Substitutions in an antibody Fv against a Fusobacterium glutaredoxin domain

The target was a glutaredoxin domain-containing protein from Fusobacterium.

Target sequence: MIKVYGKENCSKCTSLKGILTNRNIEFEYIEDVKTLMIVASKARIMSAPVIEYNDTVYSMEAFLKVI

Starting antibody Fv, numbered sequentially along each chain: VH: QVQLVQSGAEVKKPGSSVKVSCKASGGTFSNYAINWVRQAPGQGLEWMGGILPIDGFPNYAQKFQGRVTITADKSTSTAYMELSSLRSEDTAVYYCARTSDKYIEIFPPMDVWGQGTTVTVSS VL: QSVLTQPPSASGTPGQRVTISCSGSSSNIGGFGVNWYQQLPGTAPKLLIYDNNKRPSGVPDRFSGSKSGTSASLAISGLQSEDEADYYCAAWDSSLFSLVFGGGIKLTVL

Predicted structure:
């Protein structure tokens, strides 16, 4: 299961949702700032979106390399 | 333009509590995180904690956990910081400052600051 | 004891370039963007630089920021007497789950 943690006013979040939708890849989109800050802080990722996939947390750039 | 206006100066006795208010004007309150930062005389800046008014979730610095309560009232666009069990070393200027979800950063800067509230703790 | 380390003071002469340093760790500067705040005497802090090197509207381009590893720098070119102030670096810290500041540096313009 792919979980995408996004935020309001985030063009990269919109782009990633579009990419996943266009490739028919199933994902859950979570827009909750508190949750995003916790996940991002643990992973030391400073930009949204943050993606959880196969128990690993990725930046958008790193995620696109593994799918 | 967004402004943050804080309540007036306070003189308090040790062991008491103080509650400082921070009212936002000229913008939408619920879209901004509000932080509280204090500065003792001649000293540097110290983050105390912050709150996201939209969901009411506060975060506190470990040093103040148990003594500080940060709240927000969306209907009045006002955030509050209450510090209990006051000591003389709590004498400081207390600032509120906002962060905005309009920045692309998850941990955005404090781009608007209140004027500060002087709290003096003396017997 | 501040989490981020800054020298207590720096100085320069009008027209010169000064560099103000800030040292941290992998849990803060090494993983997150650095913000800089200017505090003029008797006033509230003001955002000067964010996300290492970005200037908010109204901040002159003679102010610039950079980051290398766990250290950050604020550079001021064309130094002016009104630049005399305290300067603070700040960043998120993942170990403390907190915003952290440097101790501040007093810049004197001679």
């Amino acid at each position: 299961m792919i979980k995408v943690y996004g935020k309001e006013n985030c063009s990269k979040c919109t782009s990633l949702k579009g990419i996943l939708t266009n490739r028919n890849i199933e994902f859950e989109y979570i827009e909750d700032v508190k949750t995003l800050m916790i996940v991002a802080s643990k992973a030391r990722i400073m930009s949204a979106p943050v993606i959880e996939y196969n128990d690993t947390v990725y930046s958008m750039e790193a995620f696109l390399k593994v799918i | 333009q967004v402004q943050l206006v804080q309540s007036g100066a306070e003189v308090k006795k040790p062991g008491s509590s103080v509650k400082v208010s921070c009212k936002a004007s000229g913008g939408t309150f619920s879209n901004y995180a509000i932080n509280w930062v204090r500065q003792a005389p001649g000293q540097g800046l110290e983050w105390m904690g912050g709150i996201l008014p939209i969901d009411g979730f506060p975060n506190y610095a470990q040093k103040f956990q148990g003594r500080v309560t940060i709240t927000a009232d969306k209907s009045t666009s006002t955030a509050y910081m209450e510090l209990s069990s006051l000591r003389s070393e709590d004498t400081a200027v207390y600032y509120c400052a906002r962060t905005s979800d309009k920045y692309i950063e998850i941990f955005p800067p404090m781009d608007v600051w209140g004027q500060g509230t002087t709290v003096t703790v003396s017997s | 004891q501040s989490v981020l380390t800054q020298p207590p003071s720096a100085s320069g002469t009008p027209g010169q370039r000064v560099t103000i340093s800030c040292s941290g760790s992998s849990s803060n500067i090494g993983g997150f963007g650095v913000n800089w705040y200017q505090q003029l005497p008797g006033t509230a802090p003001k955002l000067l630089i964010y996300d290492n090197n970005k200037r908010p509207s109204g901040v002159p381009d003679r102010f610039s920021g950079s980051k290398s590893g766990t250290s950050a720098s604020l550079a001021i070119s064309g130094l002016q007497s009104e630049d005399e102030a305290d300067y603070y670096c700040a960043a998120w810290d993942s170990s403390l789950f907190s915003l952290v500041f440097g101790g501040g540096i007093k810049l004197t313009v001679l």

All structures and binding outcomes here were computed, and none was measured.

Trial 1 combined heavy-chain p.Leu52Phe and p.Lys102Asp, and predicted binding was improved. In CDR-H2, Leu52 had rested against target Val33, whereas the larger phenylalanine reached both Val33 and Met37. In CDR-H3, Lys102 had made no lasting contact, and the aspartate only grazed target Asn9. Light-chain Trp92 also gained contact with target Met37. Fuller coverage of this hydrophobic helix surface was a plausible cause, although neither substitution was tested alone. Both were carried forward.

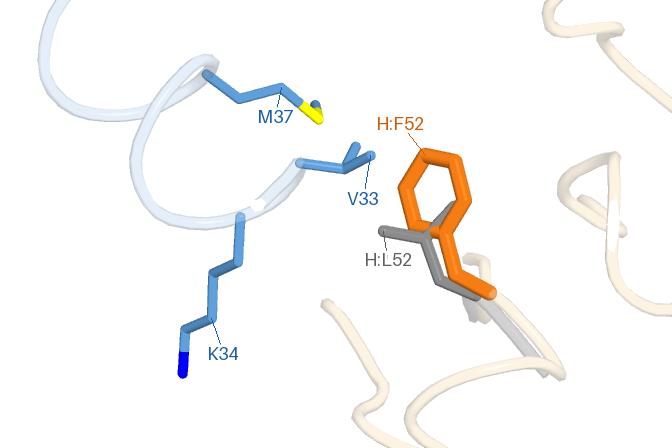
Heavy-chain p.Leu52Phe, with the old side chain in gray, the new one in orange, and target Val33, Lys34 and Met37 in blue. Here and below, any dashes link polar atoms that lie close in one sampled model; the discussion ignores those that don't recur across predictions.

Trial 2, light-chain p.Phe32Glu, was expected to reduce affinity sharply. This CDR-L1 phenylalanine had lain against target Ser41 and Arg44, and with glutamate the antibody could not be placed reliably on the target. An acid might seem a natural partner for arginine, but any attraction apparently failed to make up for the ring's broad, flat surface. Phe32 was retained.

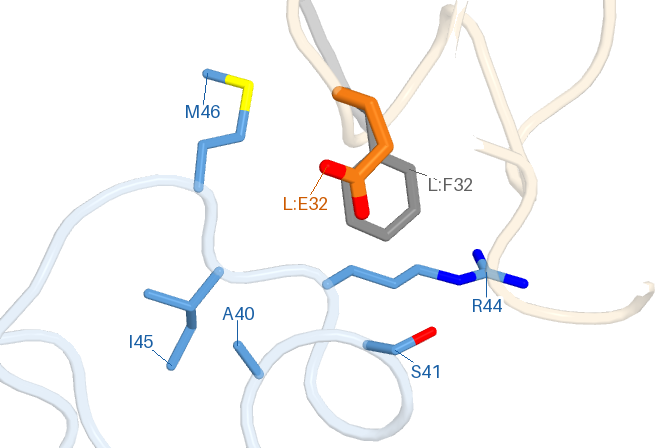
Light-chain p.Phe32Glu, overlaid on the earlier design's pose near target Ser41, Arg44 and Met46.

In trial 3, heavy-chain p.Ile104Val and light-chain p.Phe32Leu together had a strongly negative predicted effect. Ile104, in CDR-H3, had only brushed target Lys7 and Ser47, while Phe32 had been seated against target Ser41 and Arg44. The variant gave no dependable model of the complex. Loss of the ring was a reasonable suspect, but its effect could not be separated from that of the valine. Neither substitution was kept.

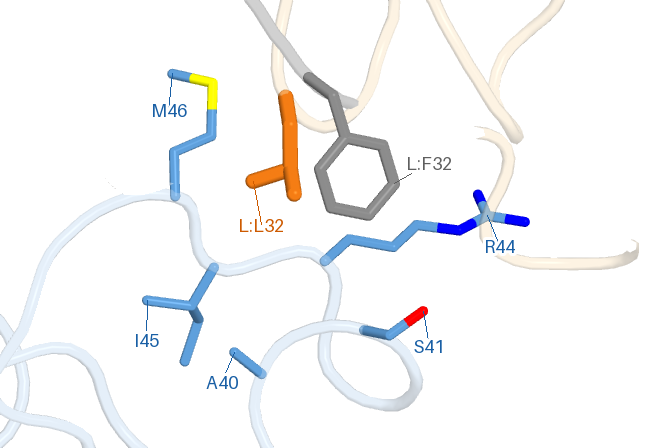
Light-chain p.Phe32Leu, superimposed on the earlier design's pose beside target Ser41, Arg44 and Met46.

Trial 4 introduced light-chain p.Phe32Ser, which was predicted to be highly damaging. The binding geometry became uncertain. Serine can form hydrogen bonds, but it was probably too small to fill the space that the ring had occupied beside target Ser41 and Arg44. The design from trial 1 remained the best design so far.

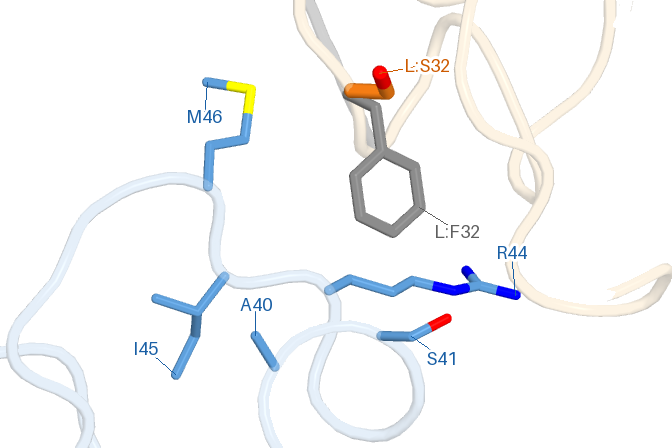
Light-chain p.Phe32Ser, placed on the earlier design's pose with target Ser41, Arg44 and Met46.

Trial 5 introduced light-chain p.Gly33Tyr, which was expected to enhance affinity greatly. The CDR-L1 glycine had scarcely reached target Met46, whereas tyrosine settled against it. Aromatic rings pair well with methionine's flexible, sulfur-containing side chain, so this probably filled an underused part of the interface.

Heavy-chain contacts shifted too. Asp102 gained a backbone hydrogen bond to target Lys7, Tyr103 exchanged its own such bond for packing against target Asn9, and Ile104 met target Lys12. Asp101 no longer sat close to the like charge of target Glu8. Some of the benefit may therefore have been indirect. Tyr33 was carried forward.

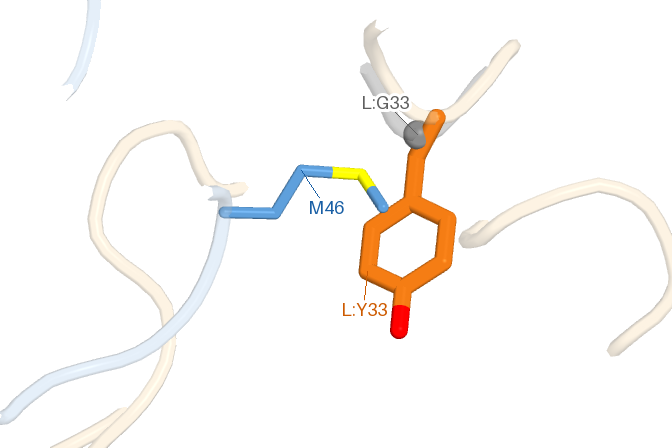
Light-chain p.Gly33Tyr beside target Met46.

With heavy-chain p.Phe52Ser in trial 6, predicted binding was greatly reduced. Phenylalanine had covered target Val33 and Met37, but serine held no consistent contact with the target. This nonpolar patch appeared to need a large hydrophobic partner, and Phe52 stayed.

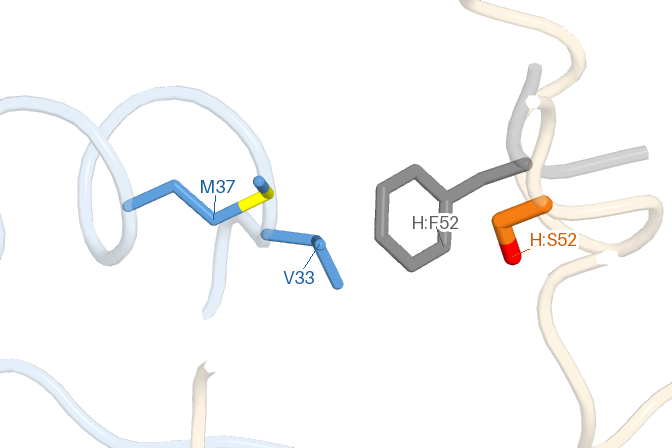
Heavy-chain p.Phe52Ser with target Val33 and Met37.

Trial 7 paired light-chain p.Phe32Tyr with p.Tyr33Trp and was expected to hurt binding severely. In the best design so far, Phe32 touched target Ser41, Arg44 and Met46, and Tyr33 shared that methionine. No trustworthy arrangement emerged for the variant. Both replacements were aromatic but larger, so crowding was possible, although neither could be blamed individually. Both were discarded.

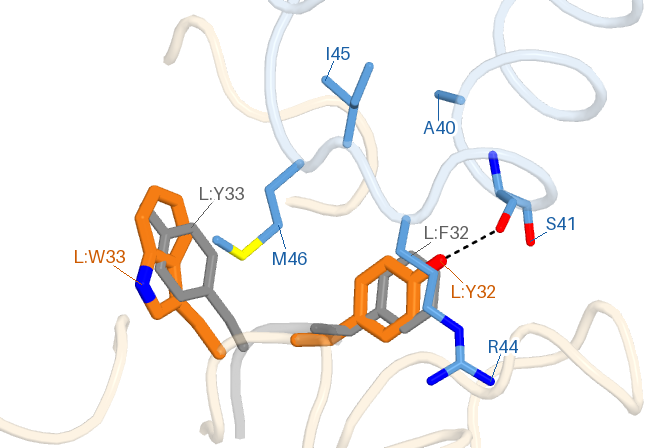
Light-chain p.Phe32Tyr and p.Tyr33Trp near target Ser41, Arg44 and Met46.

For trial 8, heavy-chain p.Ile104Leu with light-chain p.Phe97Leu, the predicted effect was negative. Leu104 preserved the contact with target Lys12 and a main-chain hydrogen bond with target Ala48, but lost target Ser47. In CDR-L3, Phe97 had spanned target Met37, Ile38 and Ser41, whereas leucine merely skimmed Ser41. That serine also lost contact with heavy-chain Phe107 and gained it with light-chain Ser94. Thinner coverage of the helix seemed the likelier cause, and the pair was dropped.

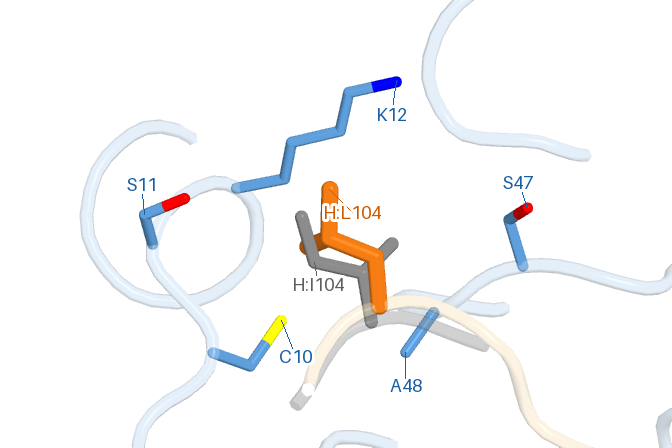
Heavy-chain p.Ile104Leu among target Lys12, Ser47 and Ala48.

Heavy-chain p.Ile106Glu, in trial 9, was predicted to be very damaging. This CDR-H3 isoleucine had nestled among target Leu36, Met37, Ala40, Met46, Ser47 and Ala48, with its backbone hydrogen-bonded to that of Met46. The glutamate variant could not be modelled with confidence on the target. Burying a charge in such a largely nonpolar pocket would probably cost hydration without supplying a partner. Ile106 was retained.

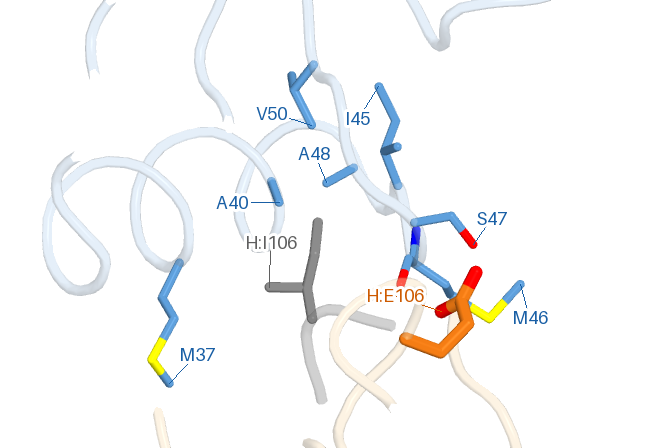
Heavy-chain p.Ile106Glu, overlaid on the earlier design's pose amid target Met37, Ala40, Met46, Ser47 and Ala48.

Trial 10 tested light-chain p.Phe32Ile, and predicted binding was much reduced. Phenylalanine had contacted target Ser41, Arg44 and Met46, while isoleucine left the placement of the antibody unresolved. Hydrophobicity alone seemed insufficient here, since a branched side chain cannot reproduce the flat face of a ring. The substitution was set aside.

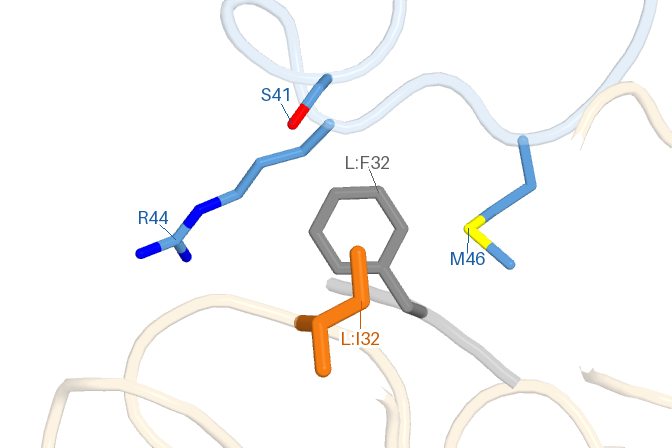
Light-chain p.Phe32Ile next to target Ser41, Arg44 and Met46.

Trial 11 tested heavy-chain p.Tyr103Asp, which was predicted to be advantageous. The CDR-H3 tyrosine had leaned on target Asn9, whereas aspartate formed hydrogen bonds to the backbone and side chain of target Ser11. Heavy-chain Ile104 meanwhile lost contact with target Ser47. Ser11 lay at the start of a helix, where exposed backbone NH groups often welcome a carboxylate, and this may explain the gain. Asp103 joined the best design so far.

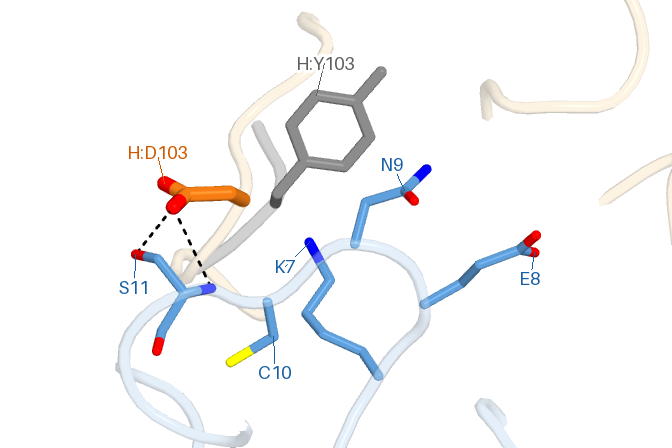
Heavy-chain p.Tyr103Asp alongside target Asn9, Cys10 and Ser11.

In trial 12, heavy-chain p.Glu105Thr was expected to hurt binding. Glu105, in CDR-H3, had made a backbone hydrogen bond to target Lys7, while threonine had only glancing contact with target Lys7 and Met46. Its branched side chain may have shifted the loop, or the lost negative charge may have mattered near the lysine. Glu105 stayed.

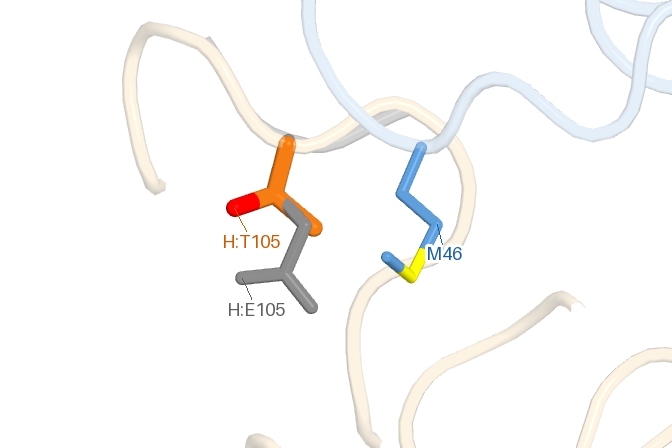
Heavy-chain p.Glu105Thr near target Met46.

Trial 13 combined heavy-chain p.Asp103Ala and p.Phe107Tyr, with a strongly negative predicted effect. Asp103 had bonded to target Ser11, and Phe107, also in CDR-H3, had pressed against target Met37, Ala40 and Ser41. No convincing bound structure resulted. Alanine removed a hydrogen-bonding group, and tyrosine added a hydroxyl at a mostly nonpolar site, so either could have contributed. Neither was adopted.

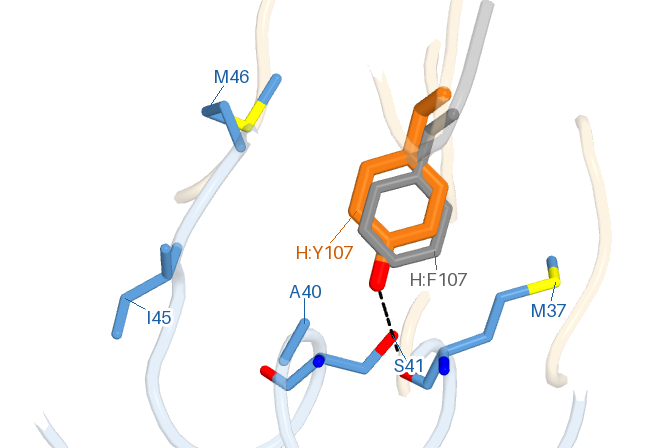
Heavy-chain p.Phe107Tyr with target Met37, Ala40 and Ser41.

Trial 14 tried heavy-chain p.Ile104Leu alone, and predicted binding was essentially unchanged. Like isoleucine, leucine touched target Lys12 and bonded through its backbone to target Ala48. Light-chain Trp92 gained packing against target Ser41. The result pointed toward light-chain p.Phe97Leu as the liability in trial 8, although heavy-chain position 103 had changed in between. Ile104 remained in place.

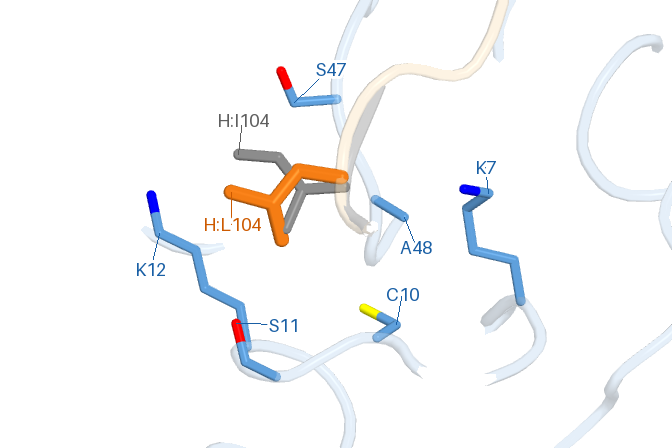
Heavy-chain p.Ile104Leu beside target Lys7, Lys12, Ser47 and Ala48.

Trial 15, heavy-chain p.Ile104Gly, was expected to help binding. Glycine gave up the contact with target Lys12, but kept the main-chain hydrogen bond with target Ala48 and added one with target Asn9. Heavy-chain Asp101 also gained a salt bridge with target Lys7 and hydrogen bonds to Asn9. Glycine's small size and conformational freedom probably let the loop fit more closely than isoleucine or leucine allowed. It was carried forward.

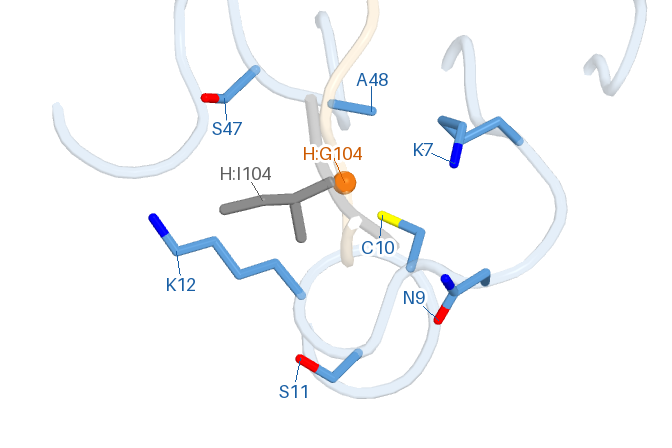
Heavy-chain p.Ile104Gly among target Lys7, Asn9, Lys12 and Ala48.

In trial 16, heavy-chain p.Asp102Gly was predicted to be tolerated, with no clear gain or loss. Asp102 by then made only marginal contact with target Lys7 and Asn9. Glycine formed a backbone hydrogen bond to Lys7, while heavy-chain Asp101 lost a hydrogen bond to Asn9, and these changes may have cancelled out. Asp102 was kept.

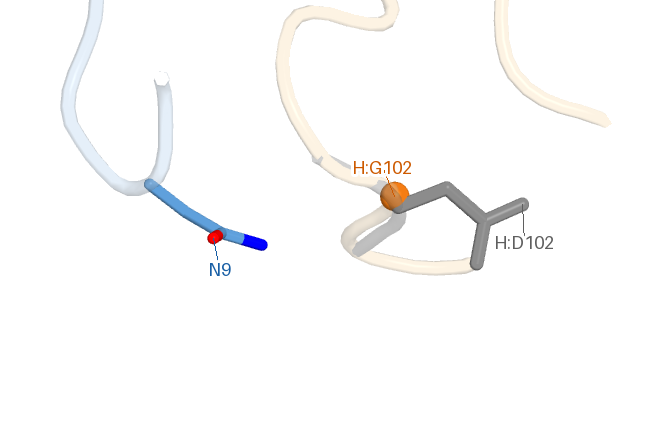
Heavy-chain p.Asp102Gly next to target Asn9.

The best design overall came from trial 15, and its predicted binding was greatly improved over the start. It carried heavy-chain p.Leu52Phe, p.Lys102Asp, p.Tyr103Asp and p.Ile104Gly, together with light-chain p.Gly33Tyr.

Final sequence: VH: QVQLVQSGAEVKKPGSSVKVSCKASGGTFSNYAINWVRQAPGQGLEWMGGIFPIDGFPNYAQKFQGRVTITADKSTSTAYMELSSLRSEDTAVYYCARTSDDDGEIFPPMDVWGQGTTVTVSS VL: QSVLTQPPSASGTPGQRVTISCSGSSSNIGGFYVNWYQQLPGTAPKLLIYDNNKRPSGVPDRFSGSKSGTSASLAISGLQSEDEADYYCAAWDSSLFSLVFGGGIKLTVL

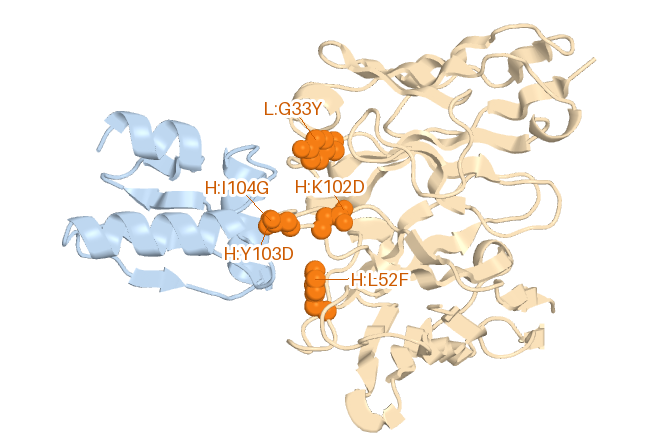
The final complex, with the target in pale blue, the antibody in pale orange, and side chains that differ from the start as orange spheres.

The predictions favored large hydrophobic side chains along the target helix from Val33 to Ser41, supplied by heavy-chain Phe52 and Phe107 and light-chain Trp92 and Phe97, with heavy-chain Ile106 filling the pocket between that helix and the following loop. Of these, only positions 52 and 106 were probed singly. Around target Ser41, Arg44 and Met46, they favored light-chain Phe32 and Tyr33, and every variant that replaced Phe32 fared far worse.

Along the polar target stretch from Lys7 to Ser11, the predictions preferred acidic residues and close backbone contact: aspartate at heavy-chain positions 101 and 103, glycine at 104, and glutamate over threonine at 105, while 102 accepted aspartate or glycine. They argued against a small polar residue at heavy-chain position 52, a negative charge at heavy-chain position 106, and giving up the ring at light-chain position 32 or, less certainly, 97.